The target, a bacterial HTH TetR-type domain-containing protein, poses a problem of mixed chemistry. Its helices present a hydrophobic patch surrounded by charged side chains, with a polar loop alongside. A binder has to cover the patch while accommodating neighbors that are comfortable in water.

Target sequence: MARSKEFDENEVLLKAMRLFWEQGYEKTSLQDLVEHMGVHRRSLYDTFGDKHTLYLKTMEKYARITNAAIKTEVQRGRTALESIRLIFDYLIETNGDQPIGCFFVNSATELAYRDPEVSKLTSELFGNEEQLLTELIQQGQQAGDISPGLDPRLLASSLHATMLGIRVMRRTSTDKQKLHQIAEVSMEMLKPS

The starting design, a 92-residue helical minibinder: ESIRERLRRFLRESDDPDLRELLELLEEFGENEDDEEAAEELLERIRAVARRYLERARADGEDEDRVEFFEFLFFEFMTNYRRALEARRRRQ

Backbone model:
């Protein structure tokens, strides 16, 4: 058989990720994926496996993207407090004005209850986010930028819960000004008095 | 726009000659976005430069996280433009 033109695996994986993000796992058919990704059905199976395996790969891709984005924003912060604000800004502003929410939050609410692999991936990502916030808060407490009076793990858990809430609210067409105000209120407990 | 501004900032912060060329093309695209034919010609050049950068960056073993984030930003930029274009055509 003559060699067919190779598709770009990264590009087609991103197309699948976007479709699952918009429609969810259950509502996305194999035919939807073939059409949206622009690949032959056999090539999809040979490269990515079945629909469930493809979905997990899109979740892993999203996790790498999110980690890279958050790491980039943290590096722009001059203080730990500024870095945390920049993370909030990223979570609020990502994907422009389309109210599709956060892929991982959407995945958790749709599937994690009954899908152990989805549950594991979402738990790992959220745990990594809390760990990063814990480390930032500890750094800020040591530098004097963040109030020293409370356990940094508890502060991180509280902020992370707010970040998850913001990700959910992005699906309900809440305006971004309100979400920024929520972030500002949540960060008040970090400020030294 | 958040994705377009994020992409521009990413490009502006790089010394890479391909990413610098991409920034110049992206700014020219913004100036000509209302001219559909000119915008599409610029997008073809933009896609070519982005592909060239990605192939080289991966071959050179550059920071995988940074390359991954660029690829996502670029993909989202193109998707948003395509959707805006389709919406405009349906109204016409």
């Amino acid at each position: 058989m003559a060699r067919s033109k190779e598709f770009d695996e990264n590009e087609v994986l991103l197309k699948a990720m976007r479709l699952f993000w918009e429609q969810g796992y259950e509502k996305t058919s194999l035919q939807d994926l073939v059409e949206h990704m622009g690949v032959h059905r056999r090539s999809l199976y040979d490269t990515f496996g079945d629909k469930h395996t493809l979905y997990l790969k899109t979740m892993e891709k999203y996790a790498r993207i999110t980690n890279a984005a958050i790491k980039t924003e943290v590096q722009r912060g001059r203080t730990a407090l500024e870095s945390i604000r920049l993370i909030f800004d990223y979570l609020i502003e990502t994907n422009g004005d389309q109210p599709i929410g956060c892929f991982f939050v959407n995945s958790a609410t749709e599937l994690a209850y009954r899908d152990p692999e989805v549950s594991k991936l979402t738990s790992e990502l959220f745990g990594n986010e809390e760990q990063l916030l814990t480390e930032l808060i500890q750094q800020g407490q040591q530098a004097g930028d963040i109030s020293p009076g409370l356990d940094p793990r508890l502060l991180a858990s509280s902020l992370h819960a707010t970040m998850l809430g913001i990700r959910v609210m992005r699906r309900t067409s809440t305006d971004k000004q309100k979400l920024h105000q929520i972030a500002e209120v949540s960060m008040e407990m970090l400020k030294p008095s | 726009e958040s994705i377009r501004e994020r992409l521009r900032r990413f490009l502006r912060e790089s010394d890479d000659p391909d990413l610098r060329e991409l920034l110049e093309l992206l700014e020219e695209f913004g100036e000509n976005e209302d001219d559909e034919e000119a915008a599409e010609e610029l997008l073809e050049r933009i896609r070519a430069v982005a592909r060239r950068y990605l192939e080289r960056a991966r071959a050179d073993g550059e920071d995988e996280d940074r390359v991954e984030f660029f690829e996502f930003l670029f993909f989202e930029f193109m998707t948003n433009y395509r959707r805006a274009l389709e919406a405009r055509r349906r109204r016409q």

All structures and outcomes here come from computation, with nothing measured. Each candidate is built on the running best and compared with it. Mutations are always in the binder, and the residues they touch belong to the target.

## Positions 2, 3 and 47

Are serine 2 to asparagine, isoleucine 3 to arginine and arginine 47 to tyrosine worth synthesizing for tighter binding? Ser2 has no steady partner, Ile3 grazes Asn95 and Gly96, and Arg47 grazes Glu11.

No, binding is predicted to be worse. All three new residues make hydrogen bonds, but the binder's Arg3 sits near the target's Arg18, and repulsion may outweigh those gains.

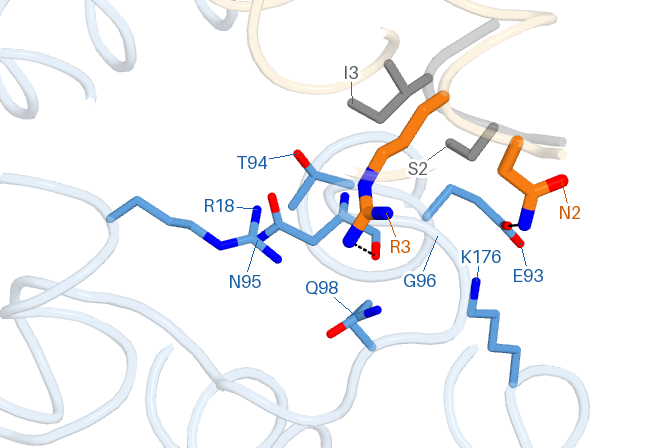
Isoleucine 3 to arginine and serine 2 to asparagine near target Arg18, Glu93 and Asn95, with old side chains gray, new ones orange and target residues blue. The close-ups each come from a single predicted structure, whose polar contacts are dashed; some don't hold up in repeat predictions, and the text doesn't count them.

## Positions 9, 65 and 72

Do arginine 9 to asparagine, aspartate 65 to isoleucine and phenylalanine 72 to isoleucine make a better, worse or equivalent binder? Arg9 pairs with Glu73, Asp65 pairs with Lys71, and Phe72 rests on the hydrophobic patch of Met17, Trp21 and Ile65.

A far worse one is predicted, with no reliable binding arrangement. Removing two salt bridges and a central ring together may be too much.

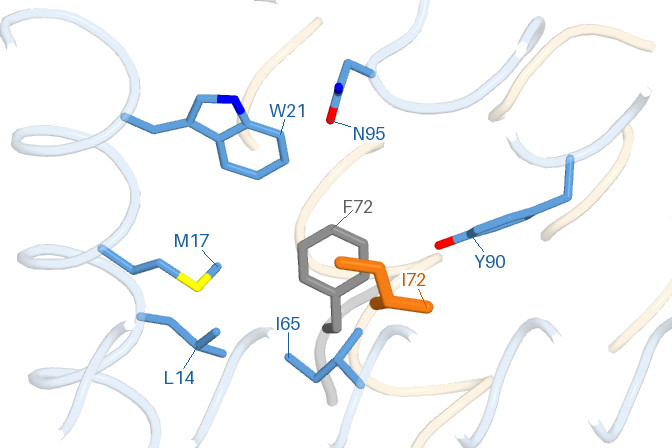
Phenylalanine 72 to isoleucine beside target Met17, Trp21 and Ile65.

## Positions 1 and 68

Would glutamate 1 to methionine and glutamate 68 to alanine tighten or loosen the grip? Glu1 has no regular contact, while Glu68 forms salt bridges with Lys61 and Arg64.

They should tighten it, by the prediction, and this becomes the running best. Met1 makes a backbone hydrogen bond with Glu93, and Ala68 only brushes its neighbors. The binder's Glu64 now pairs with the target's Arg64, which may make the old bridges dispensable.

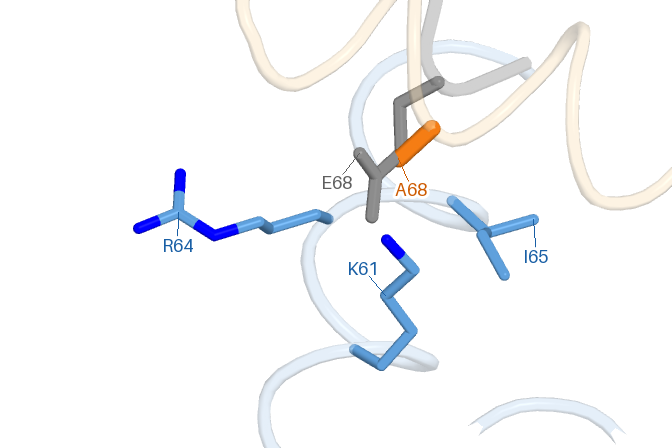
Glutamate 68 to alanine beside target Lys61, Arg64 and Ile65.

## Positions 6, 13 and 64

Does the binder gain or lose affinity with arginine 6 to glutamine, glutamate 13 to aspartate and glutamate 64 to proline? Arg6 leans on Thr94, Glu13 pairs with Arg76, and Glu64 pairs with Arg64.

It gains predicted affinity, and all three mutations carry forward. Both salt bridges disappear, but Pro64 lies against Arg64, Gln6 skims Tyr90 and Gln98, and the binder's Phe72 reaches Gln98. Proline often suits the beginning of a helix and may steady the fourth one here.

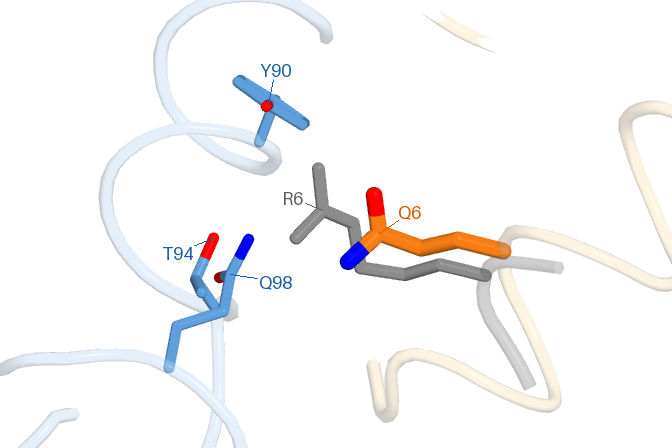
Arginine 6 to glutamine near target Tyr90, Thr94 and Gln98.

## Positions 3, 69 and 76

Is a candidate with isoleucine 3 to tyrosine, phenylalanine 69 to asparagine and glutamate 76 to arginine worth making? Ile3 touches Gln98, Phe69 covers Ala68 and Ala69, and Glu76 pairs with Arg18.

No, predicted binding is far worse, and no convincing complex emerges. Plausibly, asparagine covers the alanines poorly and the new arginine repels the target's Arg18.

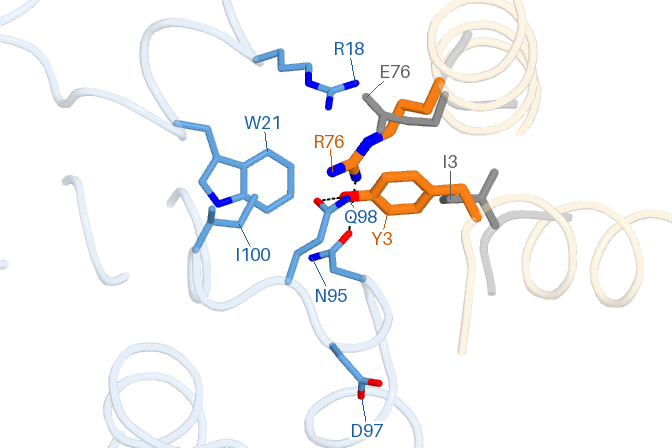
Glutamate 76 to arginine and isoleucine 3 to tyrosine near target Arg18, Asp97 and Gln98.

## Positions 64 and 65

How do proline 64 to glutamate and aspartate 65 to glutamate compare with the running best? Both old residues touch Arg64, and Asp65 also forms a salt bridge with it and a hydrogen bond with Asn67.

Predicted binding is about equivalent, so the running best stays. Glu64 finds no partner, while Glu65 keeps the bond to Asn67 and shifts its salt bridge to Lys71. Proline evidently isn't essential in this combination.

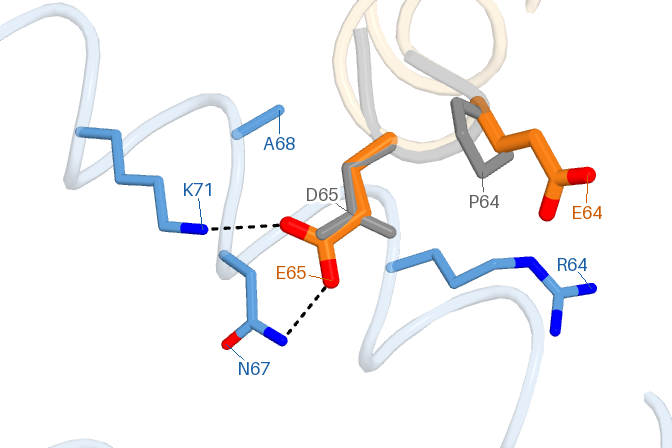
Aspartate 65 to glutamate and proline 64 to glutamate near target Arg64, Asn67 and Lys71.

## Positions 4, 75 and 76

What happens to the grip with arginine 4 to tyrosine, phenylalanine 75 to glycine and glutamate 76 to leucine? Arg4 has no steady contact, Phe75 lies across Glu11, Leu14 and Lys15, and Glu76 pairs with Arg18.

It is predicted to loosen greatly. Leu76 still touches Arg18, but Tyr4 and Gly75 engage nothing. Glycine is the natural suspect, since it removes a broad ring and tends to destabilize helices.

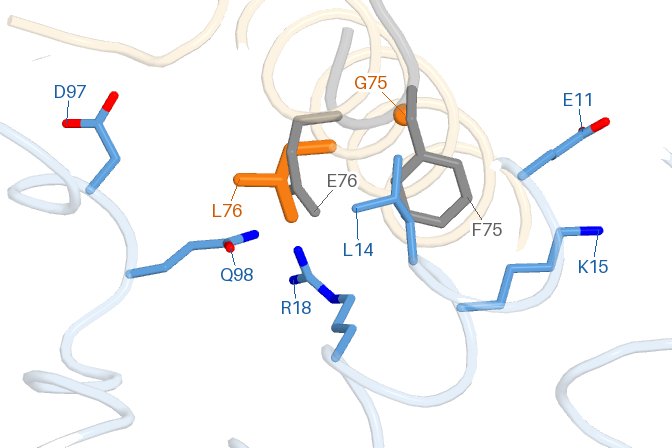
Glutamate 76 to leucine and phenylalanine 75 to glycine near target Glu11, Leu14, Lys15 and Arg18.

## Positions 65 and 69

Does affinity rise or fall with aspartate 65 to valine and phenylalanine 69 to tyrosine? Asp65 bonds with Arg64 and Asn67, and Phe69 covers Ala68 and Ala69.

Predicted affinity falls sharply. Tyr69 covers the same alanines, while Val65 touches only Ala68. Valine cannot replace the acid's polar bonds, which probably contributes.

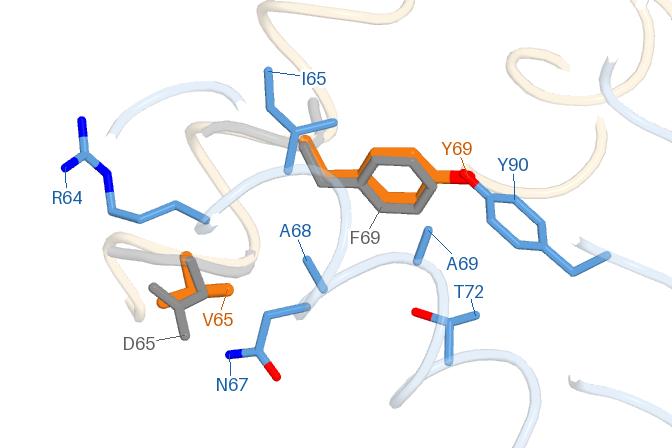
Phenylalanine 69 to tyrosine and aspartate 65 to valine near target Arg64, Asn67, Ala68 and Ala69.

## Positions 51, 65 and 72

Would arginine 51 to tyrosine, aspartate 65 to leucine and phenylalanine 72 to leucine be worth synthesizing? Arg51 has no steady partner, Asp65 holds Arg64 and Asn67, and Phe72 fills the hydrophobic patch.

No, this candidate is expected to bind far worse and has no dependable docked position. Once again the acid and the ring go together, so their effects cannot be separated.

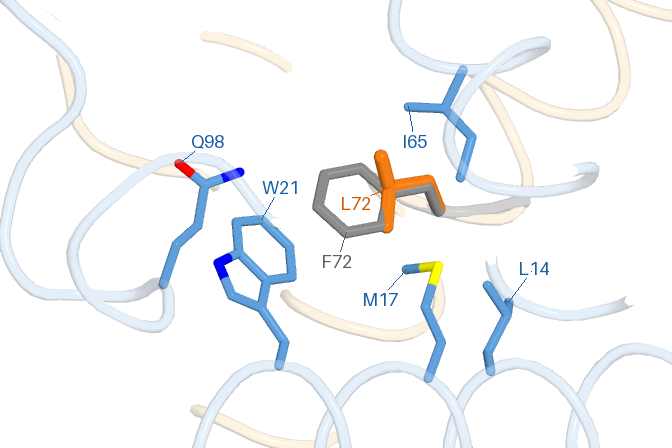
Phenylalanine 72 to leucine, overlaid on the running best's pose, near target Met17, Trp21 and Ile65.

## Positions 58 and 71

Is the binder better, worse or equivalent with arginine 58 to asparagine and glutamate 71 to tyrosine? Arg58 grazes Asn10, while Glu71 hydrogen-bonds to Asn10 and pairs with Lys61.

Far worse, in the model. Asn58 loses touch, though Tyr71 hydrogen-bonds to Asp8 and Glu11. The Lys61 bridge goes, as do contacts with Arg64 and Gln98, suggesting that the bulky ring shifts the helix.

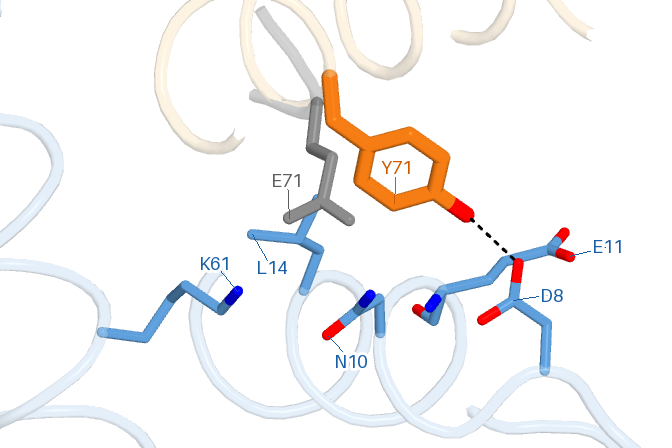
Glutamate 71 to tyrosine among target Asp8, Asn10, Glu11, Leu14 and Lys61.

## Positions 51, 65 and 68

Would arginine 51 to histidine, aspartate 65 to glutamate and alanine 68 to glycine tighten the hold? Arg51 has no steady partner, Asp65 bonds with Arg64 and Asn67, and Ala68 rests on Arg64.

They are predicted to loosen it. Glu65 bonds with Asn67 and Lys71, while His51 and Gly68 make no lasting contact. Since Glu65 was tolerated earlier, glycine's flexibility and missing methyl group are likelier causes.

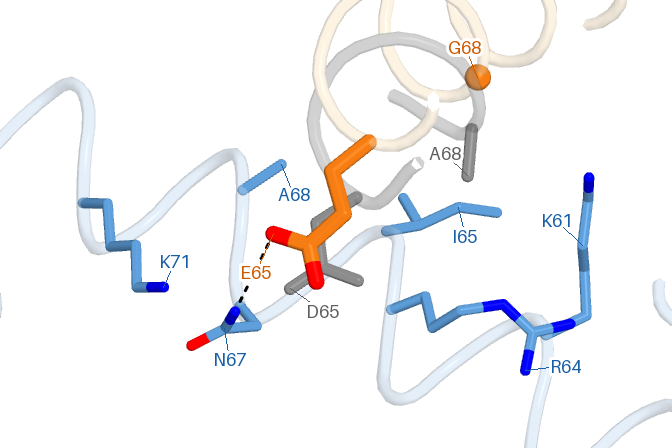
Aspartate 65 to glutamate and alanine 68 to glycine near target Arg64, Asn67 and Lys71.

## Positions 2 and 72

Is affinity gained or lost with serine 2 to threonine and phenylalanine 72 to tyrosine? Ser2 has no regular contact, and Phe72 touches Met17, Trp21, Ile65 and Gln98.

The prediction is a gain, making this the running best. Tyr72 keeps the ring's contacts and adds a hydrogen bond to Gln98, which the binder's Gln6 now bonds with too. Thr2 merely brushes Asn95 and Asp97, so the likelier explanation is tyrosine's fit to a greasy patch with a polar rim.

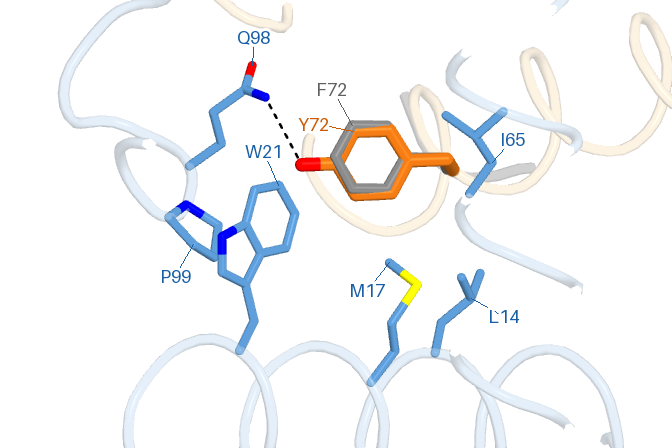
Phenylalanine 72 to tyrosine beside target Met17, Trp21, Ile65 and Gln98.

## Positions 69 and 75

Do phenylalanine 69 to tyrosine and phenylalanine 75 to valine merit synthesis? Phe69 covers Ala68 and Ala69, and Phe75 spans Glu11, Leu14 and Lys15.

No, weaker binding is predicted. Tyr69 keeps its contacts, but Val75 falls short of Lys15, and the binder's Glu71 loses its bridge to Lys61. Reduced coverage may be responsible.

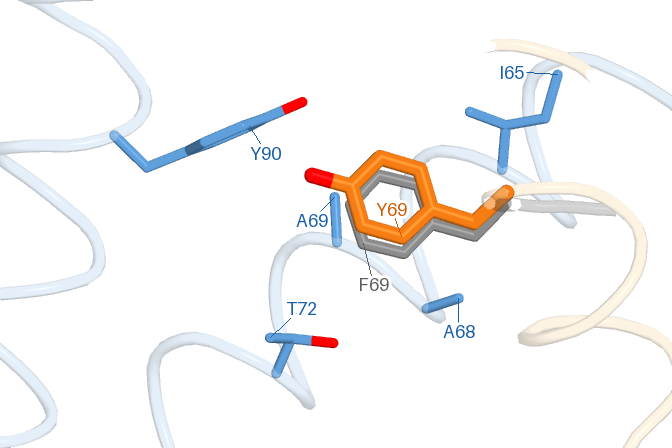
Phenylalanine 69 to tyrosine near target Ala68, Ala69 and Thr72.

## Positions 66 and 91

Do arginine 66 to glutamine and arginine 91 to alanine give a better binder? Arg66 skims Ala68 and Thr72, and Arg91 has no steady partner.

They give a worse one, as modelled. Both positions behave much as before, so the contacts don't explain it.

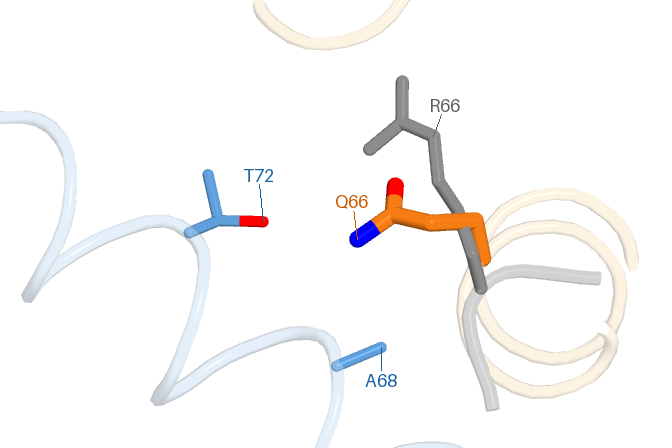
Arginine 66 to glutamine near target Ala68 and Thr72.

## Positions 76 and 82

Would glutamate 76 to leucine and arginine 82 to phenylalanine tighten or loosen the grip? Glu76 pairs with Arg18, and Arg82 makes no regular contact.

Neither, the prediction suggests, and the running best stays. Phe82 finds no partner, while Leu76 nestles against Arg18 and Gln98. That packing may offset losing both the salt bridge and the hydrogen bond from the binder's Tyr72.

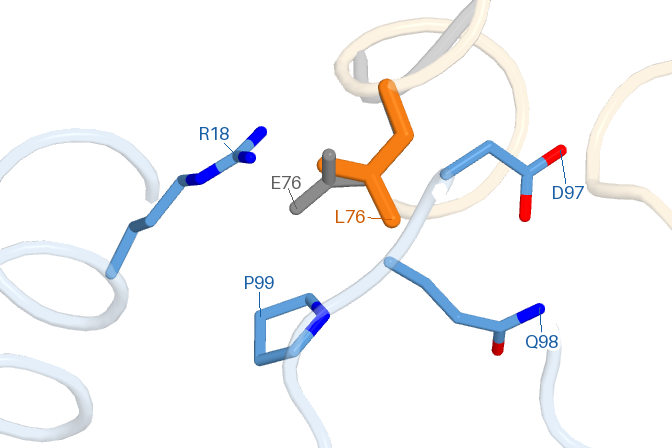
Glutamate 76 to leucine near target Arg18, Asp97 and Gln98.

## Positions 66 and 69

Does combining arginine 66 to glutamine with phenylalanine 69 to tyrosine gain or lose affinity? Arg66 grazes Ala68 and Thr72, and Phe69 covers Ala68 and Ala69.

It loses predicted affinity. Gln66 slips away from Thr72, and Tyr69 stays on the alanines without gaining a hydrogen bond. An unpartnered hydroxyl could be costly, but the contacts say little.

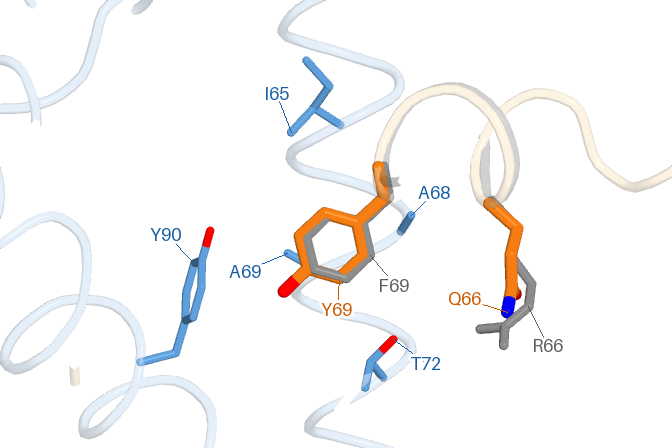
Phenylalanine 69 to tyrosine and arginine 66 to glutamine near target Ala68, Ala69 and Thr72.

## Positions 66 and 75

Is arginine 66 to glutamine with phenylalanine 75 to valine worth making? Arg66 skims Ala68 and Thr72, and Phe75 spans Glu11, Leu14 and Lys15.

No, it is expected to bind worse. Gln66 keeps its light contacts, Val75 again misses Lys15, and the binder's Pro64 and Ala68 leave Arg64. A smaller side chain may seat the helix less well, though neither mutation is tested alone.

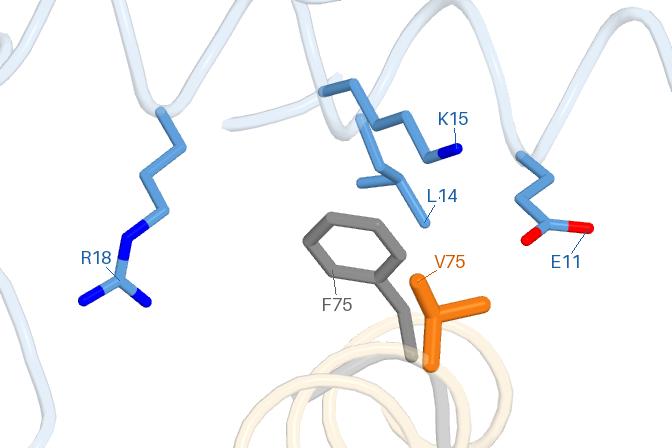
Phenylalanine 75 to valine beside target Glu11, Leu14 and Lys15.

## What this target wants

The best design overall comes from the candidate that introduces Thr2 and Tyr72, and it also carries Met1, Gln6, Asp13, Pro64 and Ala68. Its interface is modelled with confidence, and its predicted binding is far better than the start's.

Its sequence: MTIREQLRRFLRDSDDPDLRELLELLEEFGENEDDEEAAEELLERIRAVARRYLERARADGEDPDRVAFFEYLFFEFMTNYRRALEARRRRQ

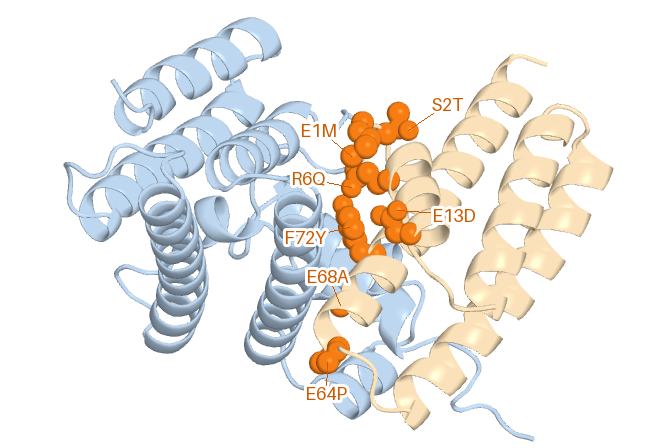
The final complex, with the target pale blue, the binder pale orange and side chains that differ from the start as orange spheres.

The predictions favor three aromatic rings on the binder's fourth helix: Tyr72 over Met17, Trp21 and Ile65 and reaching Gln98, Phe69 on the two alanines, and Phe75 across Glu11, Leu14 and Lys15. Around them, they favor an acid at binder position 65 for Arg64 or Lys71, Glu71 for Lys61, and a small alanine at 68. Position 76 appears to accept glutamate or leucine against Arg18. At the binder's other end, Met1, Ile3 and Gln6 engage the target's loop, and Arg9 pairs with Glu73.

Because mutations come in groups, the cautions are inferences. The predictions disfavor shrinking the rings, putting glycine in the fourth helix, making position 65 hydrophobic and bringing new positive charge near the target's Arg18. Candidates with tyrosine at 69 or 71, or glutamine at 66, also fare worse. Some peripheral salt bridges seem expendable, provided the aromatic core stays seated.